The starting design was an 84-residue, four-helix minibinder against a VanZ-like family protein from Thermaceae.

Target sequence: MNRAYLALAGLQMALIFWFSAQPGDTVGIPAPWDKLVHAGVYALLGHFLAQGTQRPLFSWSLAVLYGLSDEIHQMFVPGRVFDLGDWLADAGGAALAILAWSALSRRAGRLQR

Starting binder: PPPNYYMLIGPAAYEELMRNLSPEEQQQLEEENRRLAAEYQREADELMRDMIRDGLENPDRSDATIAIKYGIRGLEILRRMAAQ

This is the structural model for those sequences.
């Protein structure tokens, strides 16, 4: 396991939590750009997890579950709601990053085939 | 029973619902929503911790097996939230 990437994943999770804890009128990103932000942020998280664990499907699943926990957390934050579309964007962004990571890793390993 | 606003309503429909309630009814709805959210938050966090533990303790287990096991539990949480 790569400890530096795991630390970056932990930091990314903390940053996601911190931004999600802000009241809903603090950061006003209009649709559809809010979905792009969700996808990009979770793509970065997925990338860090995949680099840290070397387990792509595990990393994607963990990112998706973290996204679910974060959306539920937003029910406690004034001006925020659970948004299924945001969670789907989280899952999609992480999937794209991890698929790219997997393809690059297979290329790096092809000399052993 | 009131509409399930956690999954499909969105903020505008939630505000319309709240406008039709007395202040006491609004407080009761908000309290129930917080109670349900706290329950689902604990379940989601426990699920995530269980998945991490399982993955660390069983490095030889396929990632697909882990993903299916905990994905099914996660989808069940989502299904119950949608049914509220």
């Amino acid at each position: 396991m790569n400890r530096a990437y795991l630390a970056l994943a932990g930091l990314q999770m903390a940053l996601i939590f911190w931004f999600s804890a802000q009241p809903g009128d603090t950061v006003g990103i209009p649709a559809p750009w809010d979905k792009l932000v969700h996808a990009g942020v979770y793509a970065l998280l997925g990338h860090f997890l995949a680099q840290g664990t070397q387990r792509p499907l595990f990393s994607w699943s963990l990112a998706v579950l973290y996204g679910l926990s974060d959306e539920i957390h937003q029910m406690f934050v004034p001006g925020r709601v659970f948004d299924l579309g945001d969670w789907l964007a989280d899952a999609g962004g992480a999937a794209l990053a991890i698929l790219a990571w997997s393809a690059l890793s297979r290329r790096a390993g092809r000399l052993q085939r | 029973p009131p509409p399930n606003y956690y999954m499909l309503i969105g903020p505008a429909a939630y505000e319309e619902l709240m406008r039709n309630l007395s202040p006491e009814e609004q407080q009761q709805l908000e309290e129930e929503n917080r109670r349900l959210a706290a329950e689902y938050q604990r379940e989601a966090d426990e699920l995530m911790r269980d998945m991490i533990r399982d993955g660390l303790e069983n490095p030889d287990r396929s990632d697909a097996t882990i993903a299916i096991k905990y994905g099914i539990r996660g989808l069940e949480i989502l299904r119950r939230m949608a049914a509220q």

Nothing was measured experimentally; all structures and binding effects are computational predictions.

The binder's long helix 3 lay along a largely hydrophobic stretch of the target, from Phe58 to Phe76. Its Met48 and Met51 packed around target Leu62, while its Gln41 and Asp45 hydrogen-bonded to target Ser69. On helix 4, Asp63 formed a salt bridge with target Arg55, and helices 1 and 2 reached target Met75, Val81 and Phe82.

## Variant 1

After I52V+G55L+D63E+I77R, predicted affinity was far lower, and the binder could not be placed reliably. Binder Gly55 and Asp63 had both held target Arg55, so a bulky leucine and a longer acid may have disturbed that fit, though no edit was isolated.

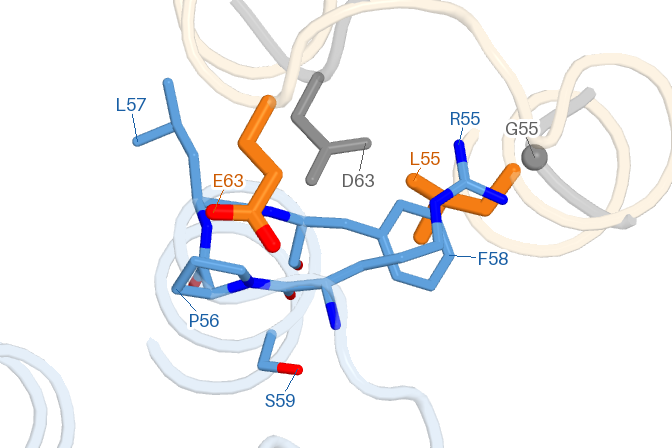
D63E and G55L overlaid on the earlier pose near target Arg55 to Ser59, with old side chains gray, new ones orange and target residues blue. Throughout, dashed lines are the polar contacts of just the one model drawn; the text goes by what most predictions agree on, which may be fewer bonds.

## Variant 2

I'd call A38L+Y40V+M48W+A67T a loser for predicted binding. Binder Trp48 reached additional target residues, Met13 and Leu65, while binder Thr67 traded packing on target Leu57 for a hydrogen bond to target Ser61. Some contacts with target Met75 and Phe82 disappeared, suggesting that local gains cost fit elsewhere.

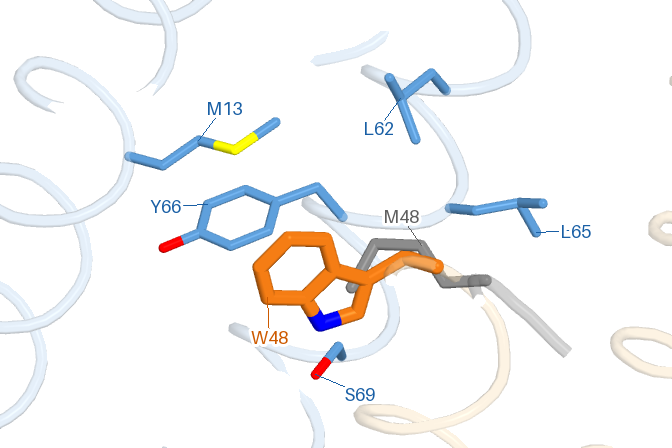
M48W among target Met13, Leu62, Leu65 and Tyr66.

## Variant 3

As a result of Y6I+A37I+M51W+I52L, predicted affinity decreased sharply, leaving no dependable pose. The binder's flexible Met51 had fitted among target Phe58, Ser61, Leu62 and Leu65. A rigid tryptophan ring may not fit there, although the other edits also altered contact residues.

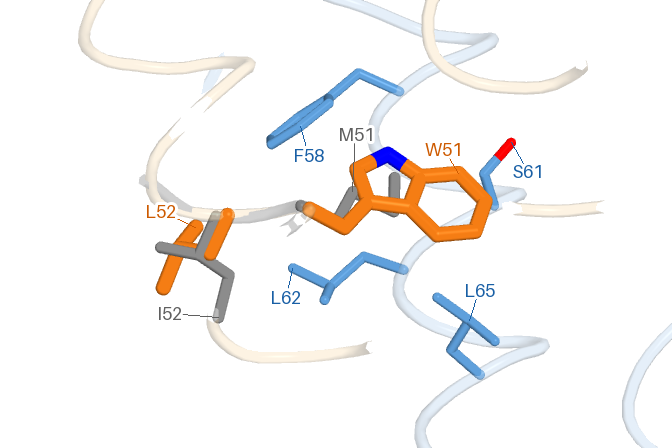
M51W and I52L beside target Phe58, Ser61, Leu62 and Leu65.

## Variant 4

N4F+M7I+A12E+Q41Y was evaluated for its effect on binding, and the prediction was favorable. Binder Tyr41 gave up glutamine's hydrogen bonds but still lay against target Ser69, Ile72, His73 and Phe76. Binder Phe4 and Ile7 gained target Met75, while Glu12 made no lasting contact. Farther along, binder Arg61 hydrogen-bonded to target Arg55, and binder Asp63 to the backbone of target Leu57 and Phe58.

Hydrophobic packing and the new bonds plausibly outweighed the lost ones, but the credit belongs to the set. This became the working design.

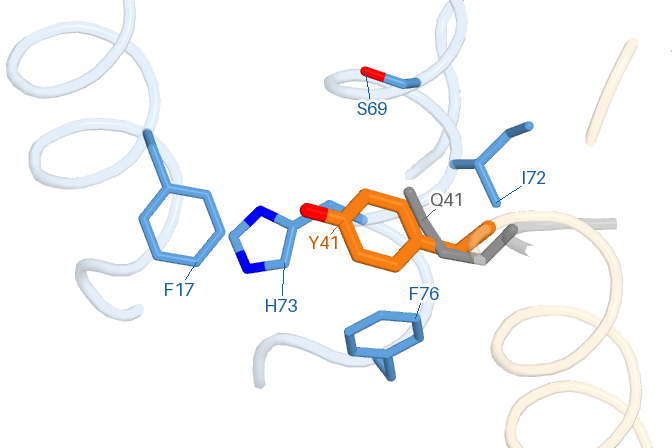
Q41Y among target Ser69, Ile72, His73 and Phe76.

## Variant 5

Against the working design, G71A lost heavily on predicted affinity, and its placement became uncertain. Binder Gly71 had no steady target contact, so the contacts do not explain this. Perhaps even one methyl group crowded the packing around helix 4.

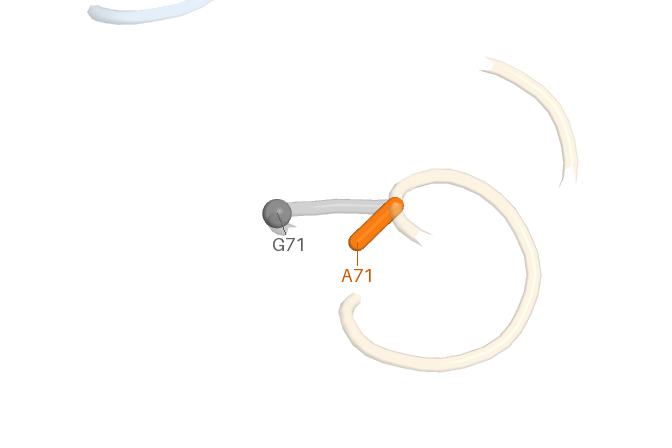
G71A, with no target residue near enough to draw.

## Variant 6

After F4S+P11T+R61G+L78S, computed affinity was lower. In order, the edited positions lost their contacts with target Met75, Val81, Arg55 and Trp87, and binder Ser78 only grazed target Leu68. Small, polar serines probably could not cover the surfaces that phenylalanine and leucine had buried.

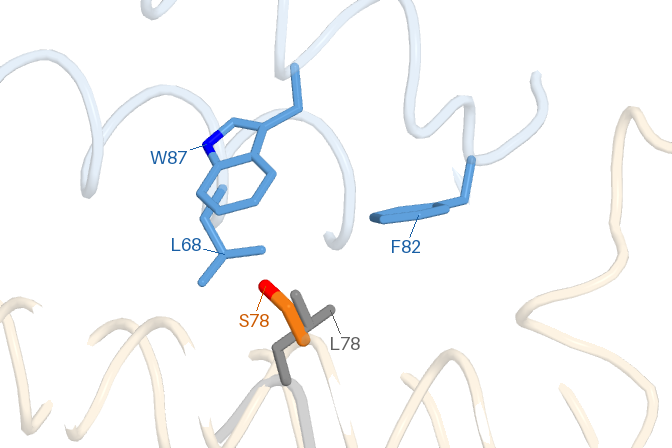
L78S near target Leu68, Phe82 and Trp87.

## Variant 7

I'd call L29V a loser for modelled binding. Neither side chain made steady contact with the target. Helix 1 contacts shifted, binder Leu56 left target Met1, and binder Arg61 lost its bond to target Arg55, so the effect was presumably indirect.

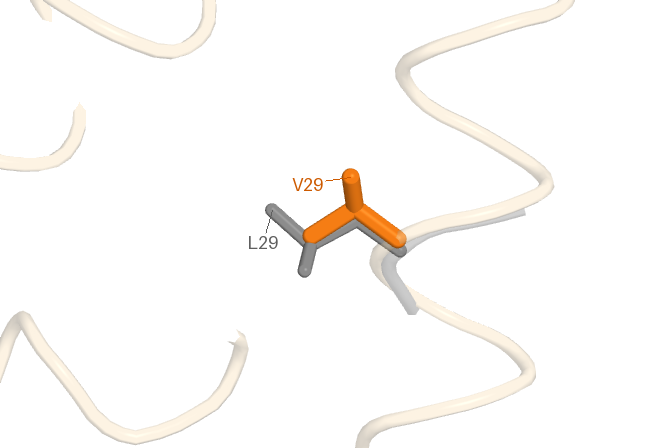
L29V, with no target residue in drawing range.

## Variant 8

As a result of A67L, predicted affinity decreased greatly. Alanine had rested on target Leu57, whereas leucine met target Trp60, and binder Asp63 lost its hydrogen bond to the backbone of target Phe58. This single edit suggests that extra bulk here displaces helix 4.

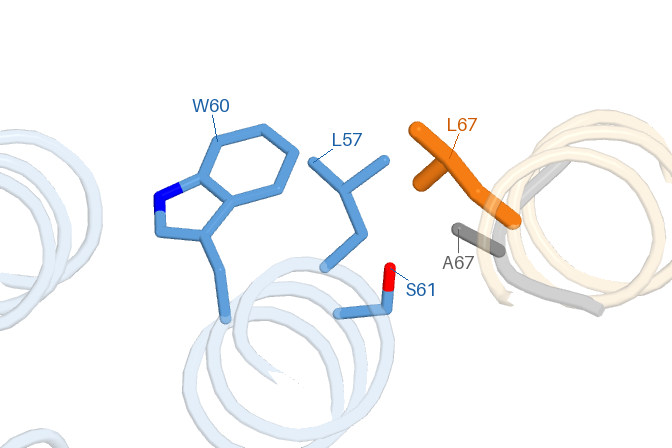
A67L beside target Leu57, Trp60 and Ser61.

## Variant 9

R61E+M81I was evaluated for binding, and the prediction was strongly unfavorable, with no trustworthy pose. Binder Arg61 had bonded to target Arg55 through its backbone, and binder Met81 had touched target Ile72 and Phe82. The charge reversal, the shorter branched isoleucine, or both could be responsible.

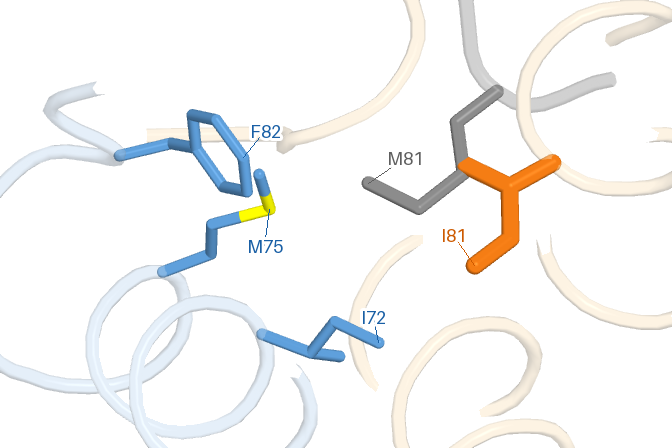
M81I near target Ile72, Met75 and Phe82.

## Variant 10

Against the working design, E39I+A64E won on predicted affinity. Binder Glu64 packed against target Leu57, which alanine had only brushed, while binder Ile39 made no steady contact. Glutamate's methylene groups can cover a hydrophobic neighbor, which may have helped, though neither edit was tested alone. Both were carried forward.

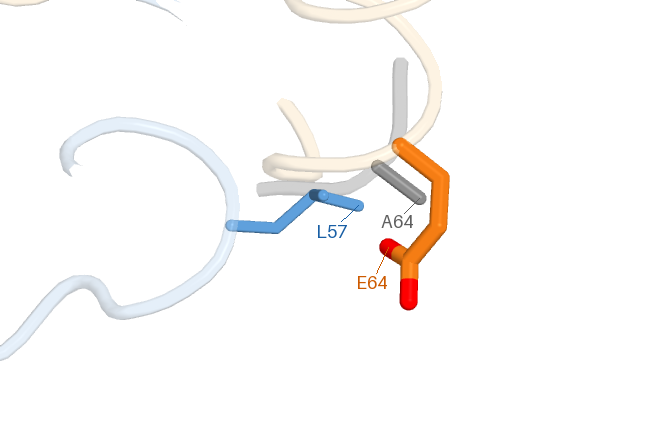
A64E next to target Leu57.

## Variant 11

After L29V, now on the updated working design, predicted affinity was higher, and the edit was kept. Binder Val29 remained off the interface. Binder Leu8 replaced Ile7 against target Phe82, binder Met48 reached target Ser69, and binder Asn58 bonded through its backbone to target Arg55. The same edit had lost earlier, so its effect may depend on the surrounding sequence; no direct contact explains the reversal.

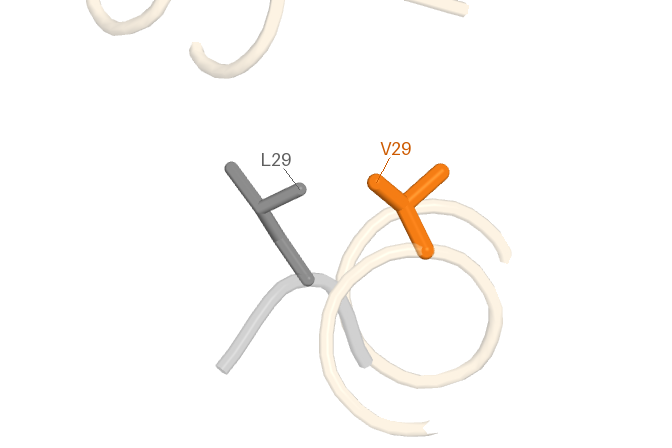
L29V, too far from the target for any of its residues to appear.

## Variant 12

I'd call A38E+M51I+D63N+A67L a heavy loser for predicted binding. No reliable pose emerged. A67L had already been costly alone; this variant also put a charge where the binder had met target Phe76, shortened binder Met51, and removed the acid beside target Arg55.

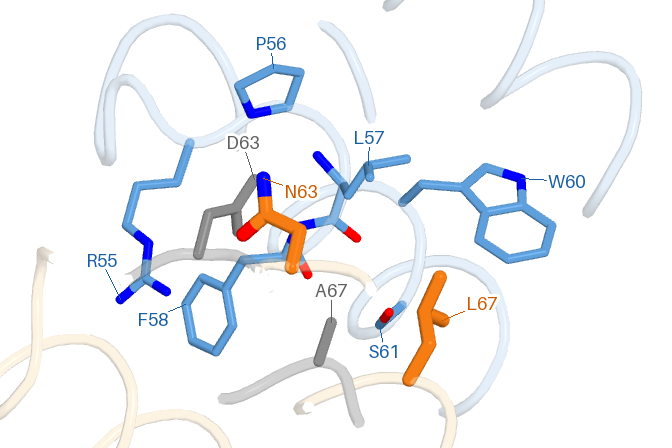
D63N and A67L near target Arg55, Leu57, Phe58 and Trp60.

## Variant 13

As a result of L8F+D63H+E64V+L78R, expected affinity fell steeply, and the pose was unresolved. Histidine may not reproduce binder Asp63's bonds to the target backbone. Charged arginine also seems a poor replacement for binder Leu78 against target Leu68 and Trp87.

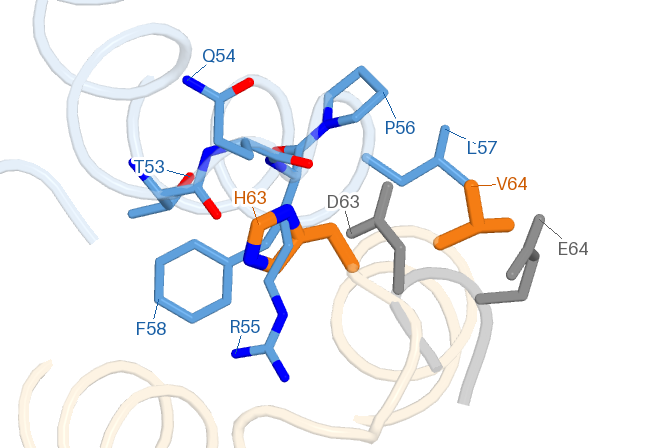
D63H and E64V overlaid on the earlier pose near target Arg55, Pro56, Leu57 and Phe58.

## Variant 14

L8M+A37Y+D63Y+I66W was evaluated for binding, and the computed call was very unfavorable. The binder had no convincing placement. Large rings replaced binder Ala37, which had faced target Met75 and Phe76, and binder Asp63 and Ile66, both beside target Phe58. Crowding and lost hydrogen bonds are plausible causes.

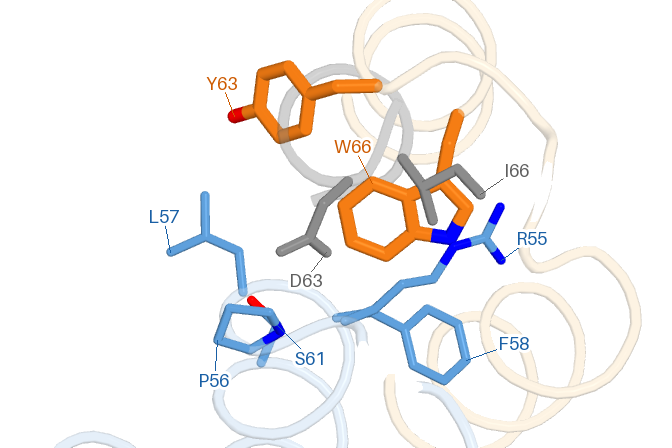
D63Y and I66W overlaid on the earlier pose near target Arg55, Leu57, Phe58 and Ser61.

## Variant 15

Against the working design, I7V+A38L+Y41E+P59A lost badly on predicted affinity. Binder Glu41 still touched target Ile72, His73 and Phe76 but left Ser69, and its charge probably suited this largely nonpolar patch poorly. Binder Leu38 stayed on target Phe76, while binder positions 58 and 59 lost their backbone bonds to target Arg55.

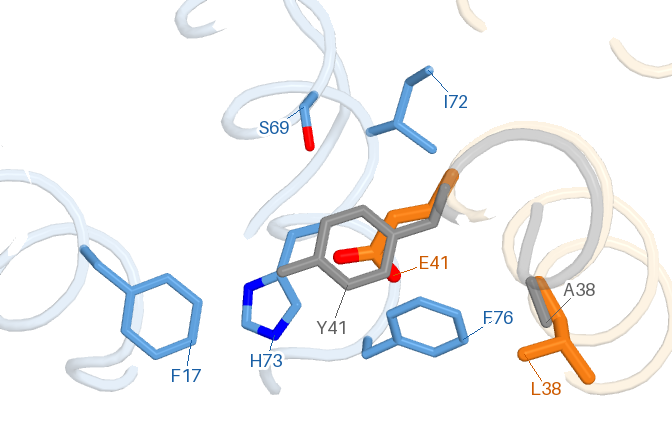
Y41E and A38L by target Ser69, Ile72, His73 and Phe76.

## Variant 16

After E15R+E32R, modelled affinity was lower. Neither glutamate had held the target, and of the new arginines only Arg15 skimmed it, at Val81. Binder Asn58 and Pro59 lost their bonds to target Arg55, but contacts at the edited sites offer no clear explanation.

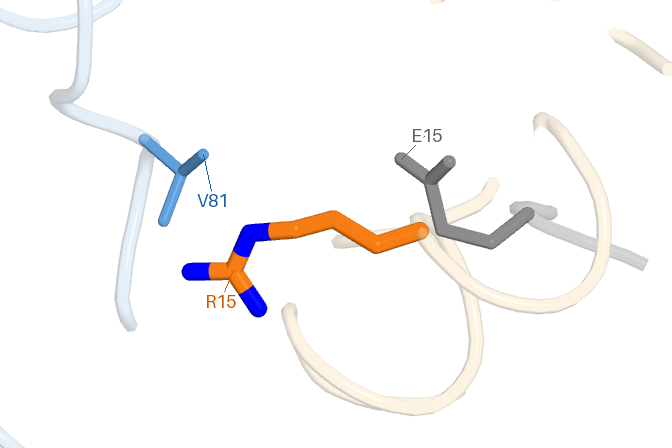
E15R near target Val81.

## Variant 17

I'd call L8G+R61K a loser for predicted binding. Binder Gly8 gave up leucine's packing on target Phe82, and binder Phe4 left target Met75. Binder Lys61 kept the backbone bond to target Arg55, although its loop neighbors Asn58 and Pro59 lost theirs. Reduced hydrophobic cover from helix 1 may have contributed.

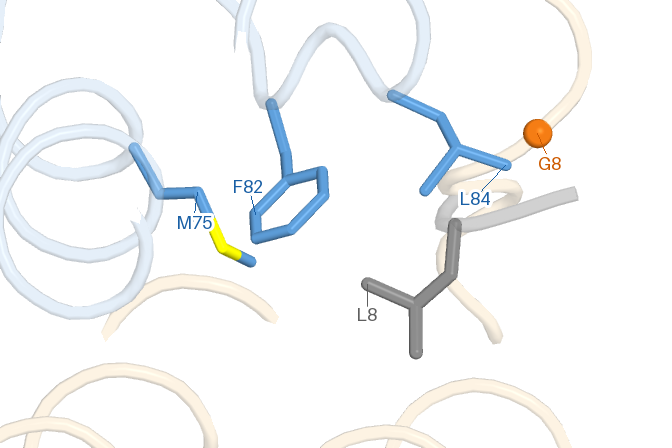
L8G near target Met75, Phe82 and Leu84.

## The resulting design

The best design was variant 11, carrying N4F+M7I+A12E+L29V+E39I+Q41Y+A64E. It was predicted to bind far better than the start, with a confidently modelled interface.

Final binder: PPPFYYILIGPEAYEELMRNLSPEEQQQVEEENRRLAAIYYREADELMRDMIRDGLENPDRSDETIAIKYGIRGLEILRRMAAQ

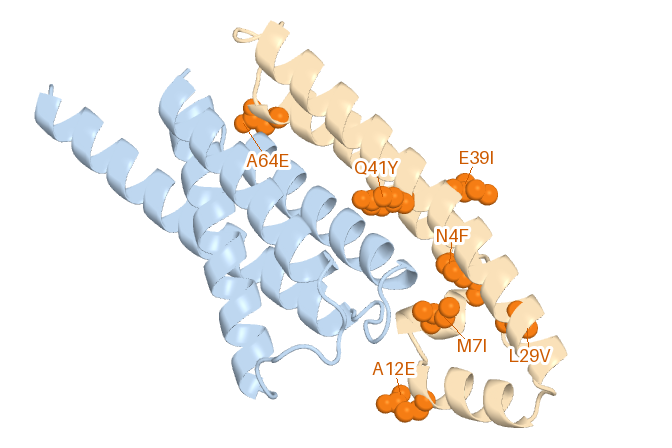
The final complex, with the target pale blue, the binder pale orange and side chains that differ from the start as orange spheres.

The predictions favored a long hydrophobic face on helix 3: Tyr41 against target Ile72, His73 and Phe76, alanines at binder positions 37 and 38, and flexible methionines at 48 and 51 around target Leu62. Nonpolar binder residues at 4, 8, 78 and 81 extended that cover to target Met75, Phe82, Trp87 and Ile72, respectively.

They also favored a polar anchor, with the binder's loop backbone holding target Arg55 and binder Asp63 bonding to the backbone of target Leu57 and Phe58. Beside it, binder Glu64 and a small Ala67 rested on target Leu57. Every variant replacing Asp63 fared far worse, although each included other edits.

The clearest things to avoid, each tested alone, were leucine at binder position 67 and even alanine in place of Gly71. With less certainty, the predictions also disfavored tryptophan at binder positions 48 and 51, an acid at 41, and polar or charged side chains at 78.